Substitutions in a minibinder against TsaE

The target was the tRNA threonylcarbamoyladenosine biosynthesis protein TsaE from an Acetobacteraceae bacterium.

Target sequence: MDTHLNSPILSSEIQFRSQKELEDFAALLAQDAVLGTCFALHGEMGVGKSTFARAFIRAYCQDSEMEVPSPSFALVQNYGTNAELFHYDLWRLEDGSSLEELDWDAAEEGIMLVEWPEHAGEYLPSNAVHLFLSLNEGLSEEAPRLLRWDGEKNFMRKLSSLKETILKQPLSHSS

Starting binder sequence: MIRALSRSELISLRFMADSLEAVARHEDQMTEEEKERLERYREVFARGLRGEASYREIKEAYMEFYELVEEIRRR

Predicted structure:
Amino acid sequence: MDTHLNSPILSSEIQFRSQKELEDFAALLAQDAVLGTCFALHGEMGVGKSTFARAFIRAYCQDSEMEVPSPSFALVQNYGTNAELFHYDLWRLEDGSSLEELDWDAAEEGIMLVEWPEHAGEYLPSNAVHLFLSLNEGLSEEAPRLLRWDGEKNFMRKLSSLKETILKQPLSHSS
Amino acid sequence: MIRALSRSELISLRFMADSLEAVARHEDQMTEEEKERLERYREVFARGLRGEASYREIKEAYMEFYELVEEIRRR
Repeated sequence: MDTHLNSPILSSEIQFRSQKELEDFAALLAQDAVLGTCFALHGEMGVGKSTFARAFIRAYCQDSEMEVPSPSFALVQNYGTNAELFHYDLWRLEDGSSLEELDWDAAEEGIMLVEWPEHAGEYLPSNAVHLFLSLNEGLSEEAPRLLRWDGEKNFMRKLSSLKETILKQPLSHSS
Repeated sequence: MIRALSRSELISLRFMADSLEAVARHEDQMTEEEKERLERYREVFARGLRGEASYREIKEAYMEFYELVEEIRRR
């Protein structure tokens, strides 16, 4: 008996060929977001975490033109019909115990996008889907972006499938 | 005195160490002072992976590491 060898190499990374691909990846991921999911956005300052979060939020809210201001001072902003999507930027967070004052309990029941998740320390949900955004080559702000991911197997499969979808798209910014 | 890092903290620390090594491949673009700073951060992350640094110390080194990268990019 031949059991189909399911040896698709599950990808754990994508190299974006453009900012549009990063935005499209985020938008597709938003379509799979469900209550109770936490997306932990790791990466250096200026690498594109906020661009990723904005594309995700615009797709989730089905409003490609909406304003998505950075919550770097407020630390949290809500979105969605029932305020169920929580966008955090924890760079300025002094202490993870302060997260209760930022609706952290409610956010864990909703959908979380967390920039600088390192500052949440032990309070980060154990089921977080980790997204590691980095520059692929060089130190230039124009360097290609690499996204790596780690999470439970269901999300590993989803993200690998999203990669295939993105990379099949033609790369074209002009006619 | 130094508590064990949580799973999430260990995941973050491994990313910090990997990020530093990616930058370190471009040491030819750094001054000697910048290379010395980078080595200090590398040592903190390495101690963290051995359970010999607090997460606060690791997080502080990570923030300083990113400030170094921004300084390099701006010149």

All structures and effects on binding described here were computational predictions, and none was measured.

1. The first mutant had leucine in place of Ser12, which lay in the binder's first helix against the target's Glu118. Relative to the parent (the best design so far, here the starting binder), it was predicted to bind far worse. No reliable bound arrangement emerged. A branched hydrocarbon side chain may have been too bulky for a spot where serine fitted beside a carboxylate.

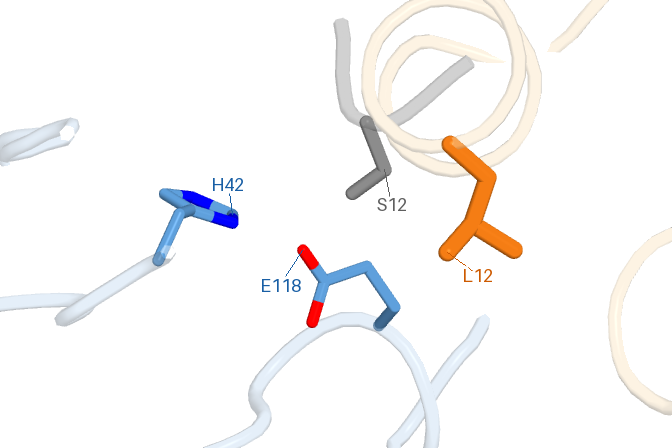
Leucine in place of Ser12 near target His42 and Glu118, with the old side chain gray, the new one orange and target residues blue. These views use one predicted model apiece and draw its polar contacts as dashes; some don't hold up in repeat predictions, and the text doesn't count them.

2. Histidine went in place of Arg73, in the binder's third helix. The arginine had formed a salt bridge with target Glu44, hydrogen-bonded to the Leu139 backbone and rested against Leu135, Leu139 and Glu141. The computed effect was a large drop in target engagement, and the complex could not be modelled with confidence. Histidine, shorter and mostly uncharged, presumably could not tie these target loops together.

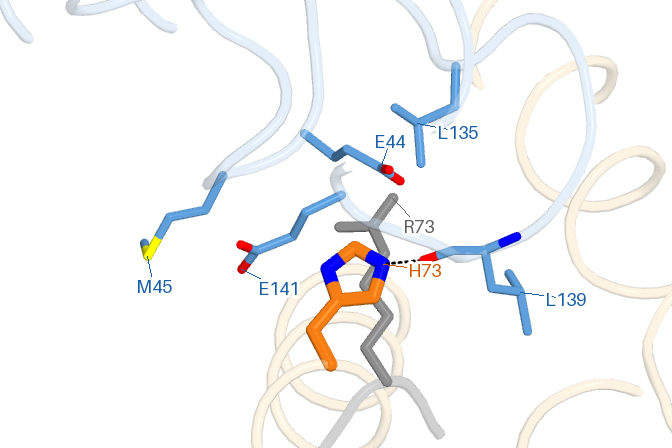
Histidine in place of Arg73, with target Glu44, Met45, Leu135, Leu139 and Glu141.

3. Leucine was put in place of Glu9, a first-helix residue lying against target Gly121. This was predicted to make the binder hold the target less well. The leucine leaned on target Glu118 instead, and the binder's Tyr55 stopped packing there. New hydrogen bonds from binder Ser12 and Tyr62 to target His42 and His119, respectively, apparently did not compensate for the rearrangement.

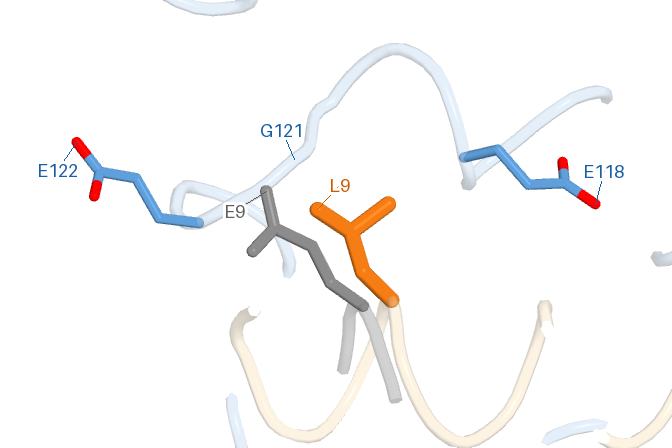
Leucine in place of Glu9, with target Glu118, Gly121 and Glu122.

4. This mutant carried asparagine in place of Ser8, which had simply touched target Leu124 from the first helix. The substitution appeared to leave predicted affinity higher, and the mutant became the parent. Asn8 kept that contact, hydrogen-bonded to the backbone of target Leu124 and Pro125, and both packed against and hydrogen-bonded to His130. The amide, which reaches farther than a hydroxyl and can donate and accept at once, probably suited this polar edge.

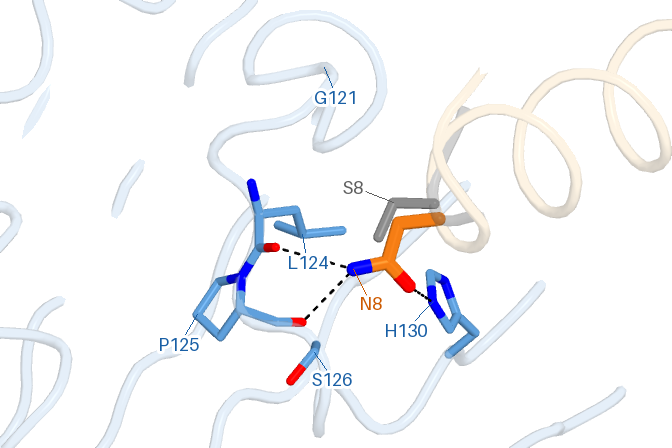
Asparagine in place of Ser8, with target Gly121, Leu124, Pro125, Ser126 and His130.

5. The Asn8 parent received methionine in place of Ser12, the small residue beside target Glu118. With this substitution, the parent was expected to remain much the better binder. The mutant had no convincing docked position. Methionine is more flexible than leucine, so their shared outcome suggested a problem of size or lost polarity more than of branching.

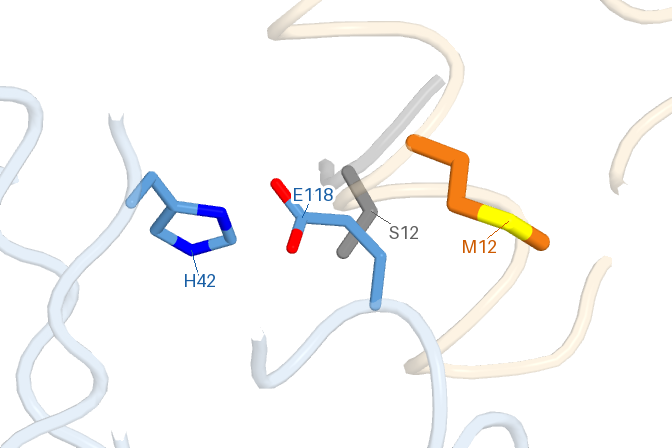
Methionine in place of Ser12, overlaid on the parent's pose, with target His42 and Glu118.

6. Lysine went in place of Arg7, a first-helix residue that only grazed target Asp150. The lysine mutant roughly matched the parent in predicted binding and was not carried forward. Lys7 made no persistent contact, and binder His26 lost its hydrogen bond to the target Gly138 backbone. Neither interaction seemed to contribute much.

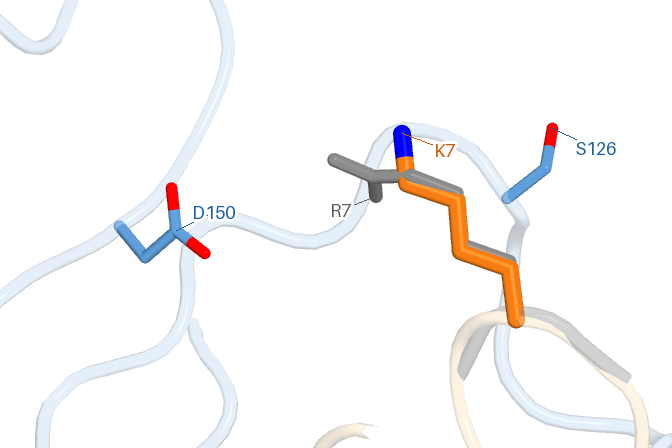
Lysine in place of Arg7, with target Ser126 and Asp150.

7. Alanine was tried in place of Glu9, which in this parent lay against target Gly121 and Glu122 and hydrogen-bonded to the Glu122 backbone. Compared with the parent, the mutant was likely to bind worse, according to the prediction. Ala9 had no lasting hold on the target, and the binder's His26 hydrogen bond was again absent. Binder Tyr55 and Lys59 found backbone hydrogen bonds at target His119 and Leu93, respectively, but these evidently did not replace the glutamate's grip on the loop.

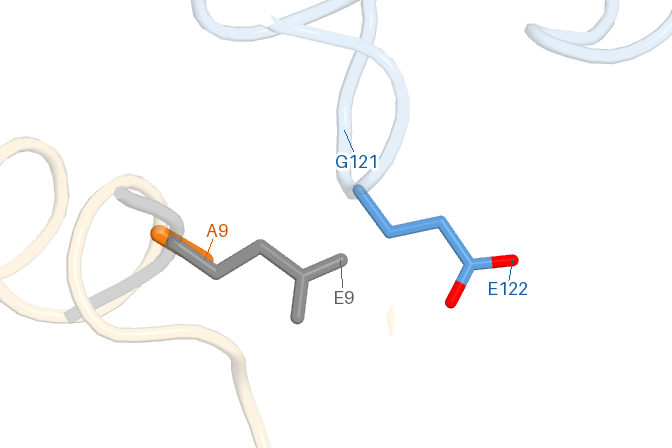
Alanine in place of Glu9, with target Gly121 and Glu122.

8. Arginine took the place of Lys59, which reached from the third helix to touch target His119 and hydrogen-bond to the Glu94 backbone. Modelled target engagement was comparable to that of the parent, which was retained. Arg59 preserved those contacts and added a hydrogen bond to the target Leu93 backbone. Either long, basic side chain seemed adequate, and the extra bond brought no evident gain.

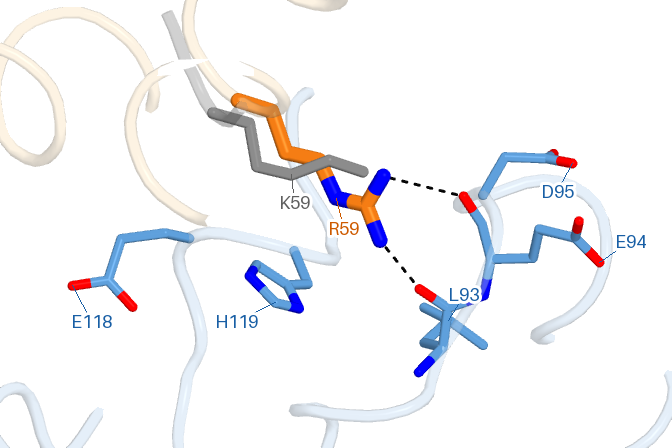
Arginine in place of Lys59, with target Leu93, Glu94, Asp95, Glu118 and His119.

9. Leucine in place of Glu9 was tried again, now alongside Asn8, where the glutamate had contacted target Gly121 and Glu122. The substitution made the binder a poorer partner in the prediction. Leu9 made no stable contact, although binder Arg7 gained a salt bridge with target Asp150 and Lys59 a hydrogen bond to the target Leu93 backbone. Since both alanine and leucine fell short, this position probably needed polarity as well as reach.

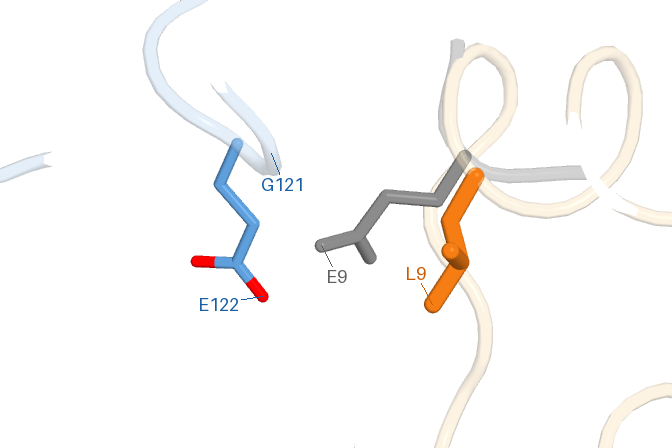
Leucine in place of Glu9, with target Gly121 and Glu122.

10. Histidine went in place of Asn8, the hydrogen-bonding partner of target His130 and of the Leu124 and Pro125 backbone. The change seemed to leave computed affinity lower, and asparagine stayed. His8 kept the bonds to Pro125 and His130 and touched target Ser126, but lost the bond to Leu124. A rigid ring perhaps could not reproduce the amide's geometry. The His26 hydrogen bond also disappeared, though its loss had been tolerated in the Lys7 mutant.

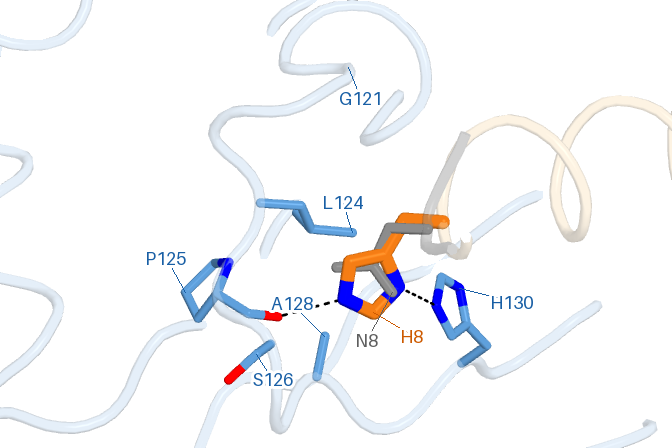
Histidine in place of Asn8, with target Gly121, Leu124, Pro125, Ser126, Ala128 and His130.

11. Tyrosine was put in place of Arg73, which had paired with target Glu44 and hydrogen-bonded to the Leu139 backbone. The parent was predicted to be the stronger binder by a wide margin. Tyr73 lay against target Leu135 and Leu139 but made neither polar interaction, and binder Lys59 lost its bond to target Glu94. Salt bridges appeared from binder Arg7 to target Asp150 and from binder Asp18 to target Arg148, without rescuing the mutant. As with histidine, a ring seemed a poor substitute for arginine's length and charge.

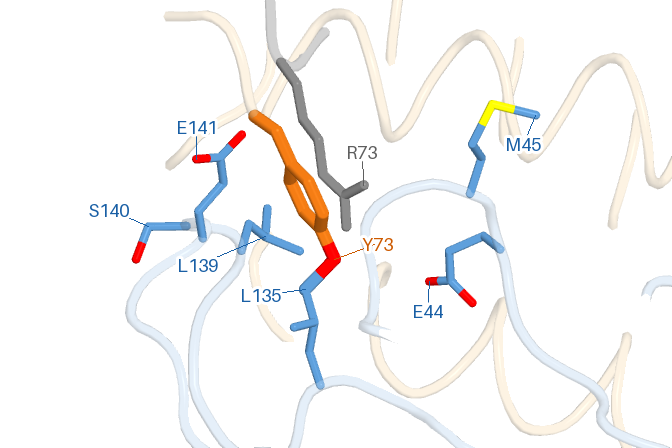
Tyrosine in place of Arg73, with target Glu44, Met45, Leu135, Leu139, Ser140 and Glu141.

12. This mutant had arginine in place of Glu70, a third-helix residue that only brushed target Met45. It was predicted to outbind the parent and took over that role. Arg70 likewise only brushed Met45, while binder Arg73 settled against target Glu141 and Lys59 lost its bond to target Glu94. Direct contacts explained little. Glu70 had sat close to target Glu141 in the starting model, so reversing its charge may have eased repulsion from this acidic region.

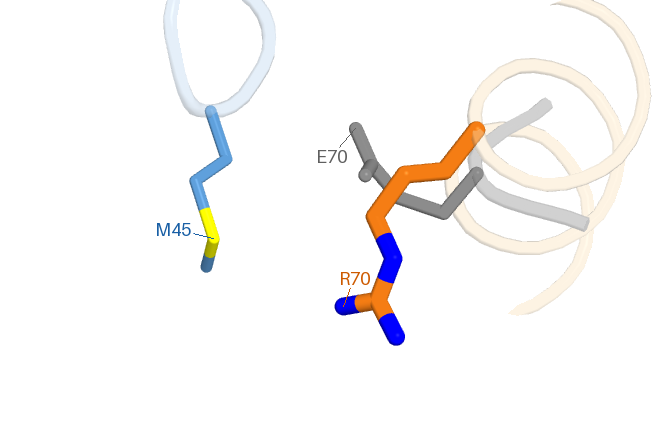
Arginine in place of Glu70, with target Met45.

13. The Asn8–Arg70 parent received tyrosine in place of Phe15, whose ring extended from the first helix onto target His42, Gly43 and Phe132. Against the parent, the prediction was for weaker binding. Tyr15 retained His42 and Phe132 but lost Gly43, and binder Tyr62 no longer hydrogen-bonded to target Glu118. The added hydroxyl may have shifted the ring in a snug site.

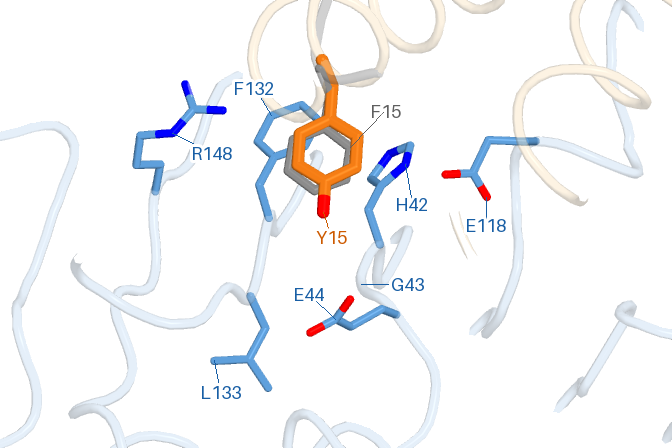
Tyrosine in place of Phe15, with target His42, Gly43, Glu44, Glu118, Phe132, Leu133 and Arg148.

14. Methionine in place of Ser12 was revisited in this parent, where the serine made only glancing contact with target His42 and Glu118. Predicted target engagement was greatly reduced, and again no dependable pose was found. The serine's value therefore probably lay in fitting a tight space more than in its own contacts.

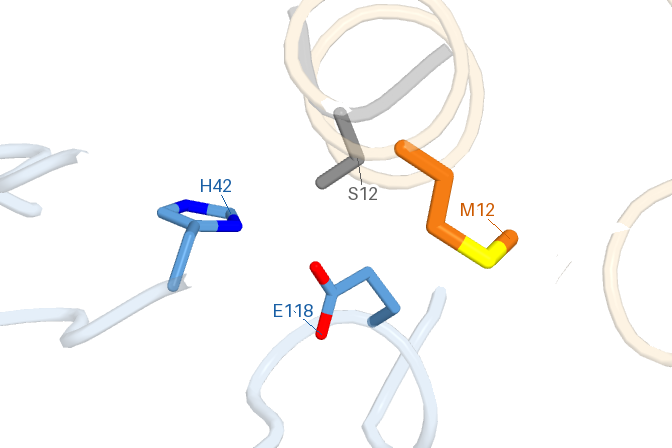
Methionine in place of Ser12, superimposed on the parent's pose, with target His42 and Glu118.

15. Arginine went in place of Met16, which lay against target Glu118 a helical turn beyond Ser12. The substitution made the binder bind worse in the model. Arg16 formed a salt bridge with Glu118 and binder Ser12 gained a hydrogen bond to it, but Asn8 lost its hydrogen bonds to target Leu124, Pro125 and His130. Pairing the charges may have pulled the first helix out of its preferred position.

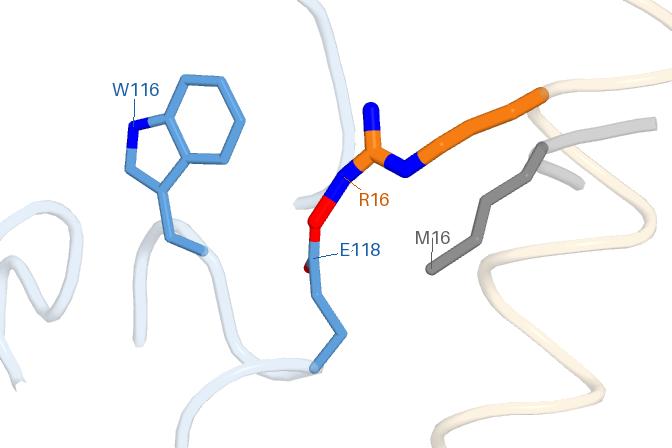
Arginine in place of Met16, with target Trp116 and Glu118.

16. Glutamine was put in place of Ser19, a first-helix residue with no consistent target contact. The substitution appeared to raise predicted affinity and was kept. Gln19 just reached target Glu44 and Ser134, and binder Arg70 now packed against target Met45. The longer polar side chain may have helped close a gap, although such light contacts did not fully account for the gain.

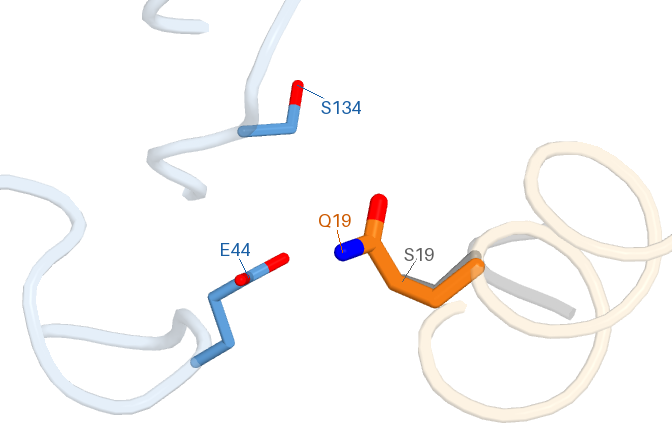
Glutamine in place of Ser19, with target Glu44 and Ser134.

That mutant, combining Asn8, Gln19 and Arg70, was the best design overall. Its interface was modelled with confidence, and it was predicted to bind far better than the starting binder.

Final binder sequence: MIRALSRNELISLRFMADQLEAVARHEDQMTEEEKERLERYREVFARGLRGEASYREIKEAYMEFYELVREIRRR

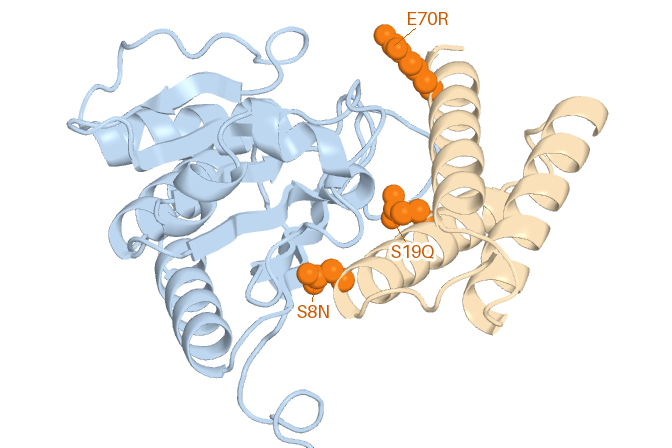
The whole final complex, with the target pale blue, the binder pale orange and side chains that differ from the start as orange spheres.

Along the binder's first helix, the predictions favored asparagine at position 8 for target Leu124, Pro125 and His130, glutamate at 9 for the Gly121–Glu122 loop, and a small serine at 12 beside Glu118. They preferred phenylalanine to tyrosine at 15, methionine to arginine at 16, and glutamine to serine at 19. On the third helix, they favored arginine at 73 to link target Glu44 with the Leu139 backbone, and arginine over glutamate at 70. Lysine and arginine served about equally at binder positions 7 and 59.

Binder Ile11 on target His130 and Phe132, together with Tyr55, Tyr62, Met63 and Tyr66 across target Trp91, Trp116 and Glu118, supplied much of the remaining packing, although these positions were never varied. The predictions argued most strongly against bulky hydrophobic residues at 12 and aromatic rings at 73, and also against nonpolar residues at 9. They gave little reason to add a salt bridge at the expense of the hydrogen bonds made by Asn8 or Arg73.